Side-chain replacements in a minibinder against dephospho-CoA kinase

This site posed a problem of mixed chemistry: a binder had to cover exposed hydrophobic side chains while accommodating the charged and polar groups scattered among them. Burying the former is generally rewarded, whereas stripping water from the latter is costly unless they find a new partner. The target was dephospho-CoA kinase from a Flavobacteriaceae bacterium, and the binder was a 63-residue helical miniprotein. Every structure and effect described here came from computer prediction, not from measurement.

Target sequence: MKIVALTGGIGSGKTSILNLFKKNKINCFNSDLIAKKLMNNDLKDKIKNLFGSNIYKKGKLNTKEISKIVFNDKEKLSLINSLVHPEVRSEFKDFIKKNKKDKFIVYETALLFETGFYEKCDFIILVIAPFQKRIHRIIKRDNLLKSDIIKRINNQWPDEKKVDLSDYILNNDNWKETLLEFDKLFNKLIKAY

Starting binder: MSARRRFRRALRNRMPESEEEFQLIKAYRAERAEEIRRELVAQGRMPEGRYSPVADLLGIPAA

The two are predicted to dock like this:
């Protein structure tokens, strides 16, 4: 079974590409979504023990509040990483086991290269988009300040560097063109795997 | 542009045609990714260690 990585910086629209794979009956693992679900469910009590119950509002993790706490406390950041990362890995291990007969699966993550996880992947798809569209999508999706979005973009490797490391580049600017290029990519994957 | 990067660019947007070609792509990626990491660290843009995915999900600077 092959692991096809789907990556792209925040606001690139990589989840829209993941949904195209899902429509084509490919089993997909969204690592970022799984991490968020774990923090709001299975890991909630452990996170409350580390940060206090006030970190949750209406059953959801208050990311701004936890961000303030761990910004100046690398030990607490390390502790939450140690809770979340093994559980995401365990979820992925179970996903692989469940789908072991598949020719390939798609693994979506924003931080493929930054974490070193690309070493485990057989084929790497990079989704890029114009900077202005990335900003607009994040504002609309997350209601963040532009300055905060730029900080998050700057915490990721530049797209120019990721292009050198990727096997296939999808430009998510014009959706009709993106769909046509996805169809070409999908046909190549099916033929090869 | 170096010969290594021209080789890599020539292979982009297609599947590897052999196990040898696949291993060459992997070796290039590993070497180039380490070069990029060192460049970004030297520029003060990235921490020296591996980036934490939880930090990014929480919107926390890596450094």
């Amino acid at each position: 079974m092959k692991i096809v990585a789907l990556t792209g910086g925040i606001g690139s629209g990589k989840t829209s590409i993941l949904n195209l794979f899902k429509k084509n009956k490919i089993n997909c693992f969204n690592s970022d979504l799984i991490a968020k679900k774990l923090m709001n469910n299975d890991l909630k009590d452990k996170i409350k023990n580390l940060f206090g119950s006030n970190i949750y509002k209406k059953g959801k993790l208050n990311t701004k509040e936890i961000s303030k706490i761990v910004f100046n406390d690398k030990e607490k950041l390390s502790l939450i990483n140690s809770l979340v990362h093994p559980e995401v890995r365990s979820e992925f291990k179970d996903f692989i086991k469940k789908n072991k007969k598949d020719k390939f699966i798609v693994y979506e993550t924003a931080l493929l290269f930054e974490t070193g996880f690309y070493e485990k992947c057989d084929f790497i798809i990079l989704v890029i988009a114009p900077f202005q569209k990335r900003i607009h999508r994040i504002i609309k999706r997350d209601n963040l300040l532009k300055s905060d979005i730029i900080k998050r973009i700057n915490n990721q490797w530049p797209d120019e560097k990721k292009v050198d490391l990727s096997d296939y580049i999808l430009n998510n600017d014009n959706w009709k063109e993106t769909l046509l290029e996805f169809d070409k990519l999908f046909n190549k994957l099916i033929k090869a795997y | 542009m170096s010969a290594r990067r021209r080789f890599r660019r020539a292979l982009r947007n297609r599947m590897p045609e052999s196990e040898e070609e696949f291993q060459l792509i992997k070796a290039y990626r590993a070497e180039r990714a380490e070069e990029i990491r060192r460049e970004l660290v030297a520029q003060g843009r990235m921490p020296e260690g591996r980036y934490s995915p939880v930090a990014d999900l929480l919107g926390i600077p890596a450094a």

Each mutant carried a single replacement in the binder and was compared with the incumbent, the best design up to that point. At first, that was the starting binder.

Mutant 1. The replacement p.Leu40Arg changed a leucine in the binder's second helix that rested against target Trp157 and Pro158. The ranking was essentially unchanged, and the starting design stayed. Arginine still lay against Trp157 and formed a hydrogen bond to the backbone of target Asn154, but it gave up Pro158. The new polar bond may have roughly paid for the lost hydrophobic contact.

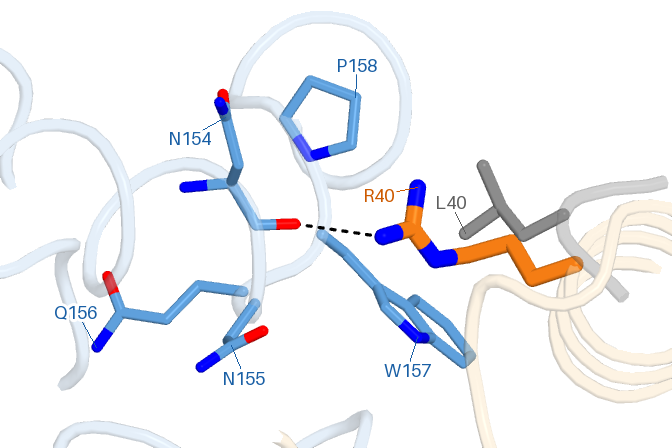
The p.Leu40Arg site near target Asn154, Trp157 and Pro158, with the old side chain in gray, the new one in orange and target residues in blue. Throughout, dashed lines are the polar contacts of just the one model drawn; a bond that most other predictions lack is treated as absent in the text.

Mutant 2. Also in the second helix, p.Ile36Gln replaced an isoleucine nestled against target Trp157, Lys161 and Leu165. This mutant ranked lower and was dropped. Glutamine kept those neighbors and added hydrogen bonds to the target's Lys161 backbone and Asp164. Those bonds probably could not repay the cost of putting a polar amide on a largely hydrophobic patch.

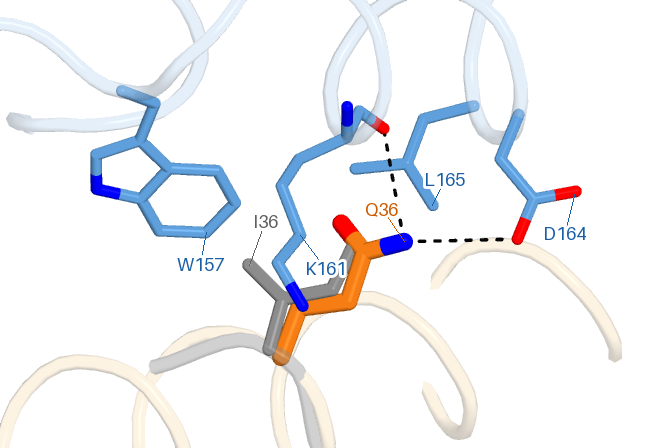
The p.Ile36Gln site with target Trp157, Lys161, Asp164 and Leu165.

Mutant 3. At the start of the third helix, p.Pro53Ile replaced a proline that leaned on target Thr115. Predicted affinity increased, and this mutant became the incumbent. Isoleucine itself only brushed the target, near Asp32, Ala35, Leu111 and Thr115, among others. Elsewhere, binder Tyr51 and the backbone of binder Ile60 gained hydrogen bonds to target Asn155, while binder Leu57 shifted from target Asp32 to Lys36. Removing the rigid proline may have let this whole segment settle differently.

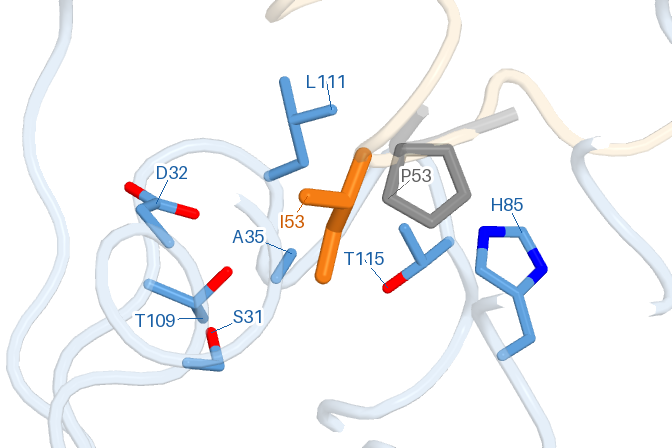
The p.Pro53Ile site among target Asp32, Ala35, His85, Leu111 and Thr115.

Mutant 4. With p.Glu39Asp, a second-helix glutamate that formed a salt bridge with target Lys161 was shortened by one carbon. The modelled interaction was about as strong as before, so the incumbent remained. Aspartate found no lasting partner, although binder Tyr28 gained a hydrogen bond to target Asp164. The bridge may have been worth little, as is common for ion pairs exposed to water.

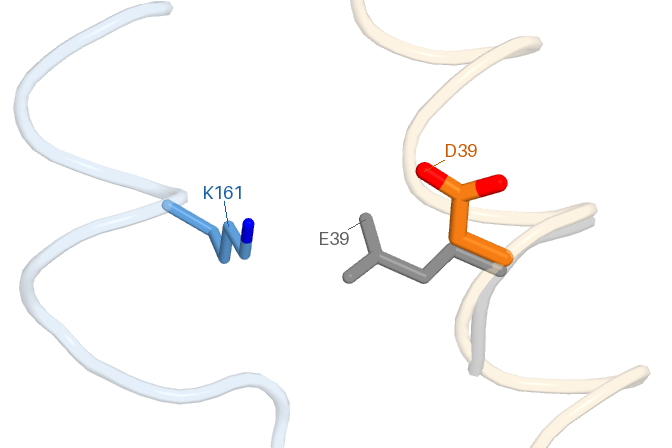
The p.Glu39Asp site beside target Lys161.

Mutant 5. In the loop between the second and third helices, p.Met46Trp replaced a methionine in contact with target Trp157. The replacement was computed to be unfavorable and was not kept. Tryptophan retained Trp157 and also reached target Glu114, but binder Arg50 lost its contact with target Thr115. The bulky double ring may have disturbed the rest of the loop.

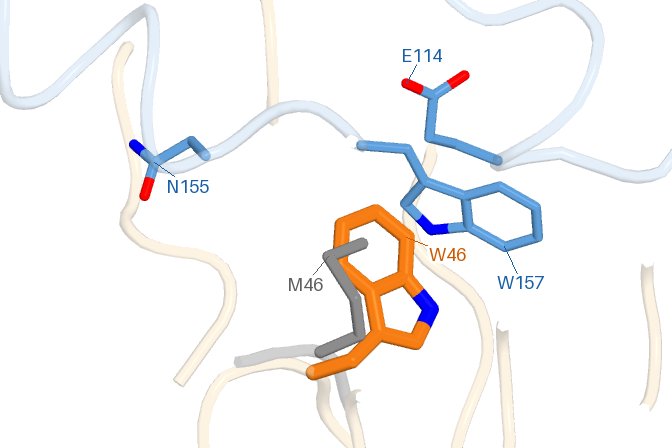
The p.Met46Trp site with target Glu114, Asn155 and Trp157.

Mutant 6. Near the binder's C-terminus, p.Ile60Arg changed a loop residue that sat against target Ser67 and Val70 and hydrogen-bonded through its backbone to Asn155. It underperformed the incumbent in silico. Arginine lost all of these interactions and lay against target Leu77 instead. A long, charged side chain was probably a poor substitute for a compact hydrophobic one on this mostly nonpolar surface.

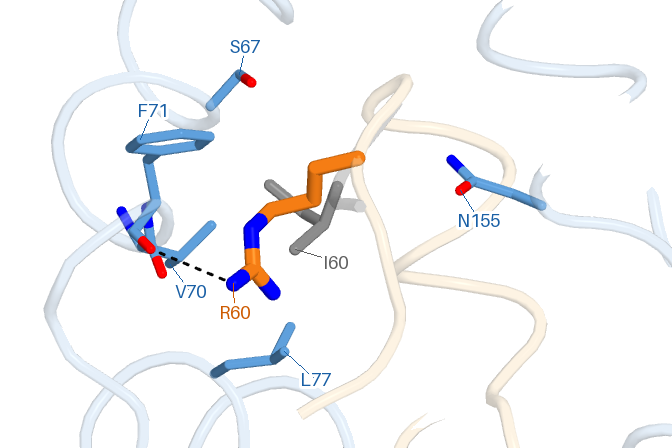
The p.Ile60Arg site with target Ser67, Val70, Phe71, Leu77 and Asn155.

Mutant 7. The third-helix leucine altered by p.Leu57Lys had rested alongside target Lys36. The modelled interaction got weaker, and the leucine stayed. The new lysine contacted target Asp32 without forming a salt bridge, and binder Tyr51, Ile60 and Ala62 lost interactions with target Asn155. A positive charge near Lys36 may have pushed the helix out of its previous position.

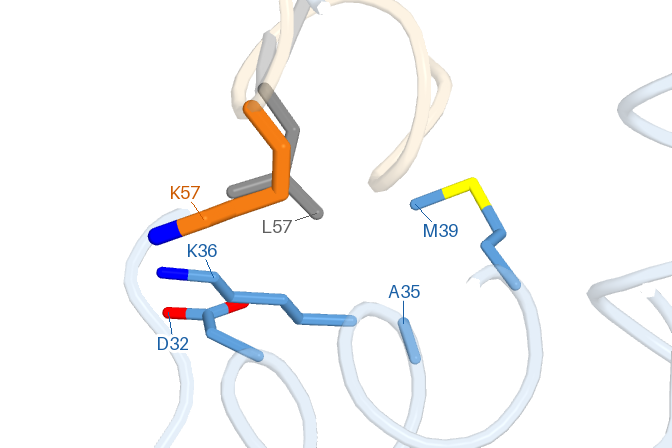
The p.Leu57Lys site with target Asp32, Ala35, Lys36 and Met39.

Mutant 8. In the second helix, p.Ile25His replaced an isoleucine that only grazed target Asp167. Predicted affinity decreased, leaving the incumbent in place. Histidine made no persistent contact with the target, while binder Arg12 lost target Ile169 and binder Met15 lost target Lys188. The effect was probably indirect, with isoleucine perhaps helping to support the loop that carried those two binder residues.

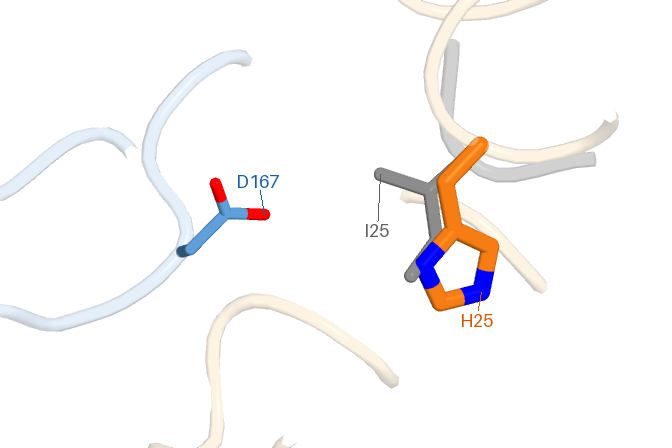
The p.Ile25His site near target Asp167.

Mutant 9. The replacement p.Glu39Leu put a hydrophobic side chain in place of the glutamate paired with target Lys161. This mutant ranked level with the incumbent and was not adopted. Leucine made only glancing contact with Lys161, and nothing changed elsewhere. Together with the aspartate mutant, it suggested that this salt bridge was dispensable.

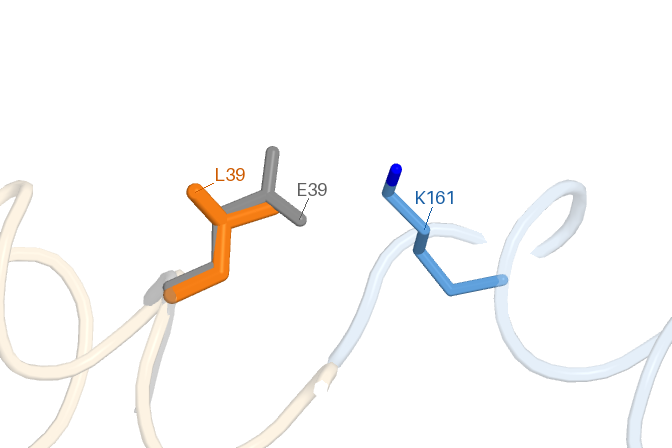
The p.Glu39Leu site beside target Lys161.

Mutant 10. A hydroxyl was added by p.Ala33Ser to a second-helix alanine tucked against target Tyr118 and Leu165. The change was computed to be unfavorable, so alanine was retained. Serine kept both contacts and hydrogen-bonded to Tyr118, but the binder lost the salt bridge from its Arg32 to target Asp164, along with hydrogen bonds to target Asn155. As at position 36, a polar group seemed to cost more on this patch than its hydrogen bond returned.

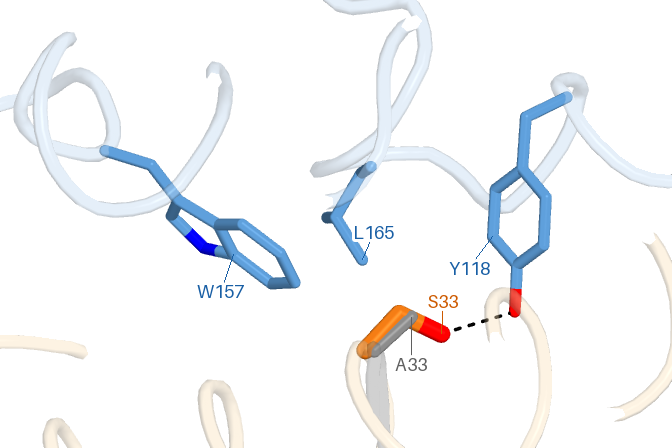
The p.Ala33Ser site with target Tyr118, Trp157 and Leu165.

Mutant 11. In the binder's first loop, p.Arg14Lys exchanged an arginine that lightly touched target Phe123, Asp167 and Tyr168. Predicted affinity hardly moved, and the incumbent stood. Lysine remained in loose contact with Phe123 and Asp167. A swap that preserved the charge at such a peripheral position probably had little to disturb.

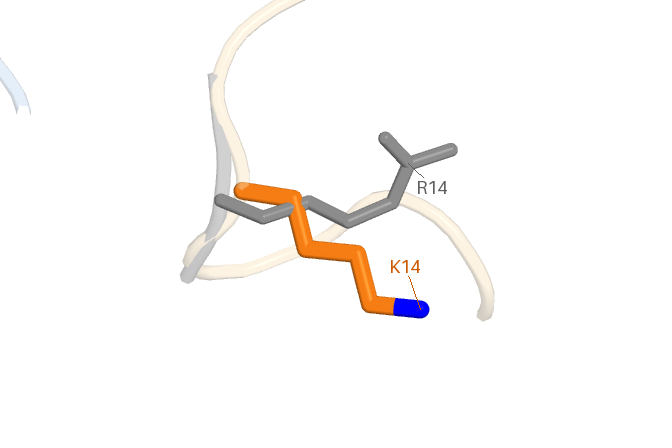
The p.Arg14Lys site, with no target residue near enough to be drawn.

Mutant 12. The replacement p.Ile53Val trimmed the recently introduced isoleucine, which skimmed target Asp32, His85, Leu111 and their neighbors. The two designs performed comparably in silico, and isoleucine was kept. Valine no longer reached target Ser31 or His85 but preserved the other light contacts. The earlier gain therefore seemed to come from losing proline or from having a branched hydrophobic residue here, more than from isoleucine's extra carbon.

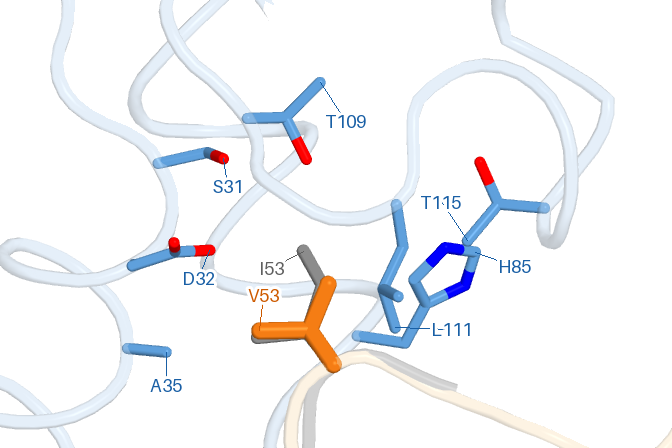
The p.Ile53Val site among target Ser31, Asp32, His85, Leu111 and Thr115.

Mutant 13. With p.Tyr28Lys, lysine replaced a second-helix tyrosine that made only marginal contact with target Asp164. The mutant ranked lower and was discarded. Despite its complementary charge, lysine formed no stable interaction with the target, and binder Tyr51 lost its hydrogen bond to target Asn155. The local contacts offered no clear explanation.

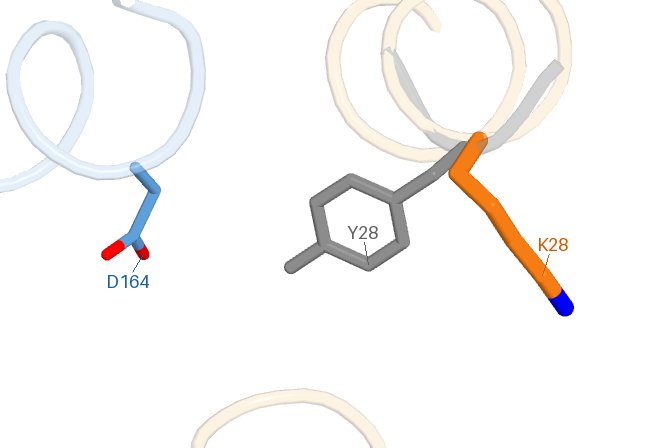
The p.Tyr28Lys site near target Asp164.

Mutant 14. In the third helix, p.Asp56Tyr replaced an aspartate that lay against target Leu111 and hydrogen-bonded through its backbone to Arg152. This mutant outperformed the incumbent in silico and took its place. Tyrosine gave up the Arg152 bond but spread across target Ala110, Leu111 and Gln156. Binder Ile53 also settled more firmly against target Asp32 and Leu111, and binder Ala33 reached target Trp157. An uncharged ring probably covered this partly hydrophobic surface better than a carboxylate could.

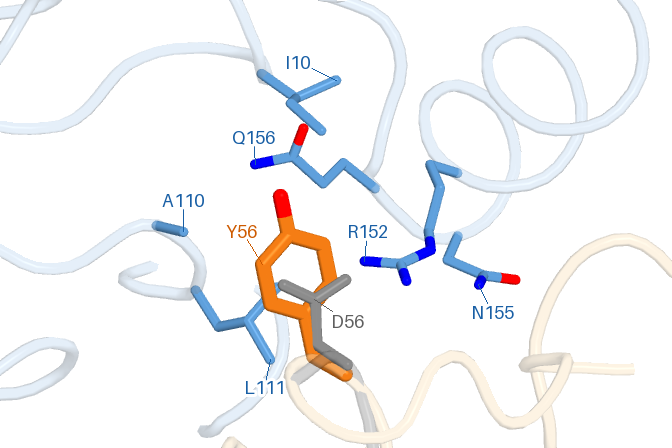
The p.Asp56Tyr site with target Ala110, Leu111, Arg152 and Gln156.

Mutant 15. Made on the design carrying both Ile53 and Tyr56, p.Met46Phe replaced the loop methionine, which now touched target Glu114 and Trp157. The computed effect was neutral, so methionine stayed. Phenylalanine contacted target Asn155, Gln156 and Trp157, while the latest gains at binder Ala33 and Ile53 were partly undone. These changes may have canceled out. The smaller ring seemed easier to accommodate than tryptophan, although the two were tested on different incumbents.

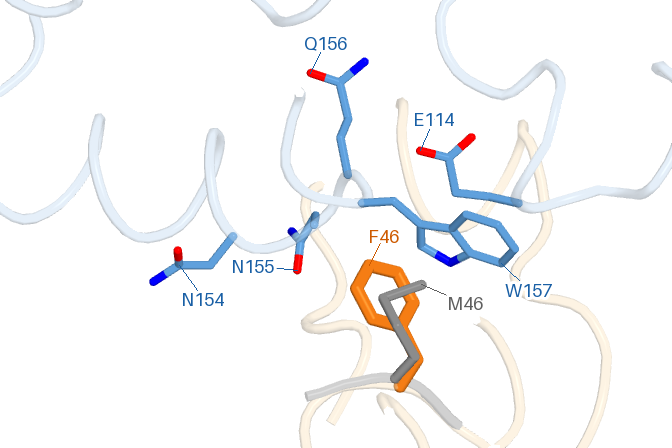
The p.Met46Phe site with target Glu114, Asn155, Gln156 and Trp157.

Mutant 16. The replacement p.Tyr56Arg exchanged the ring lying over target Ala110, Leu111 and Gln156 for a positively charged side chain. The modelled interaction weakened, and tyrosine was retained. Arginine kept Ala110 and Leu111 and formed a salt bridge with target Asp32, but it lost Gln156 and came close to the like charge of target Lys14. Binder Ile53 also lost its hold on Leu111. Since both aspartate and arginine ranked below tyrosine, this position appeared to prefer a neutral ring to either charge.

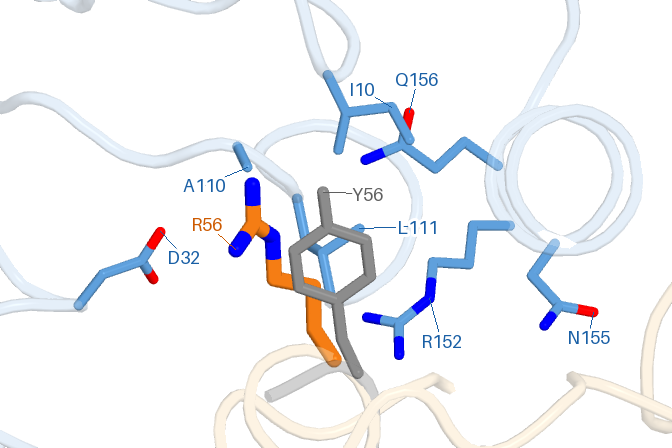
The p.Tyr56Arg site with target Asp32, Ala110, Leu111 and Gln156.

The best design overall was mutant 14, which combined p.Pro53Ile and p.Asp56Tyr. It ranked far higher than the starting binder, and its interface was predicted with confidence.

Final binder: MSARRRFRRALRNRMPESEEEFQLIKAYRAERAEEIRRELVAQGRMPEGRYSIVAYLLGIPAA

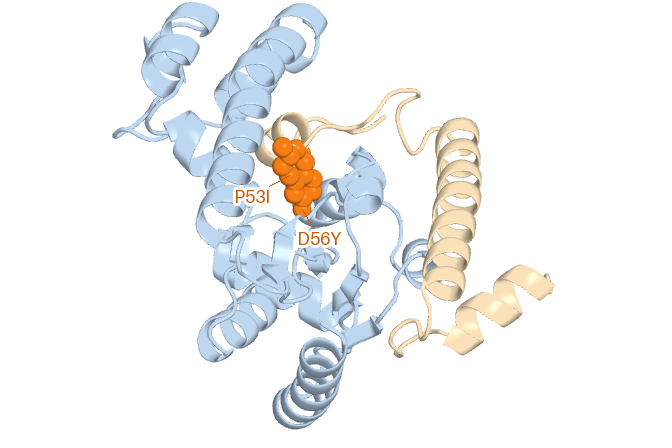
The final complex, with the target in pale blue, the binder in pale orange and the side chains that differ from the start as orange spheres.

The predictions favored uncharged, hydrophobic side chains along the binder's third helix and tail: isoleucine or valine at position 53, tyrosine at 56 over target Ala110 and Leu111, leucine at 57, and isoleucine at 60 against target Ser67 and Val70. In the second helix, they favored keeping Ala33 and Ile36 nonpolar against the target's Tyr118, Trp157 and Leu165 patch. Binder Ile25 and Tyr28 were also worth preserving despite their slight contact with the target, whereas positions 14, 39 and 40 tolerated the replacements tried.

Other parts of the modelled interface were never varied, so their importance remained an inference. Binder Met15, Val54 and Leu58 covered hydrophobic target residues, and binder Arg5, Arg8, Arg12, Arg29 and Arg32 paired with target Asp164 or Asp167. Binder Tyr51 hydrogen-bonded to target Asn155, a bond missing from several lower-ranked mutants.

The predictions argued against proline at binder position 53, tryptophan at 46, charges at 56, positive charges at 57 and 60, and polar groups at 33 and 36. On this target, they favored a close nonpolar fit over an extra hydrogen bond or salt bridge that put that fit at risk.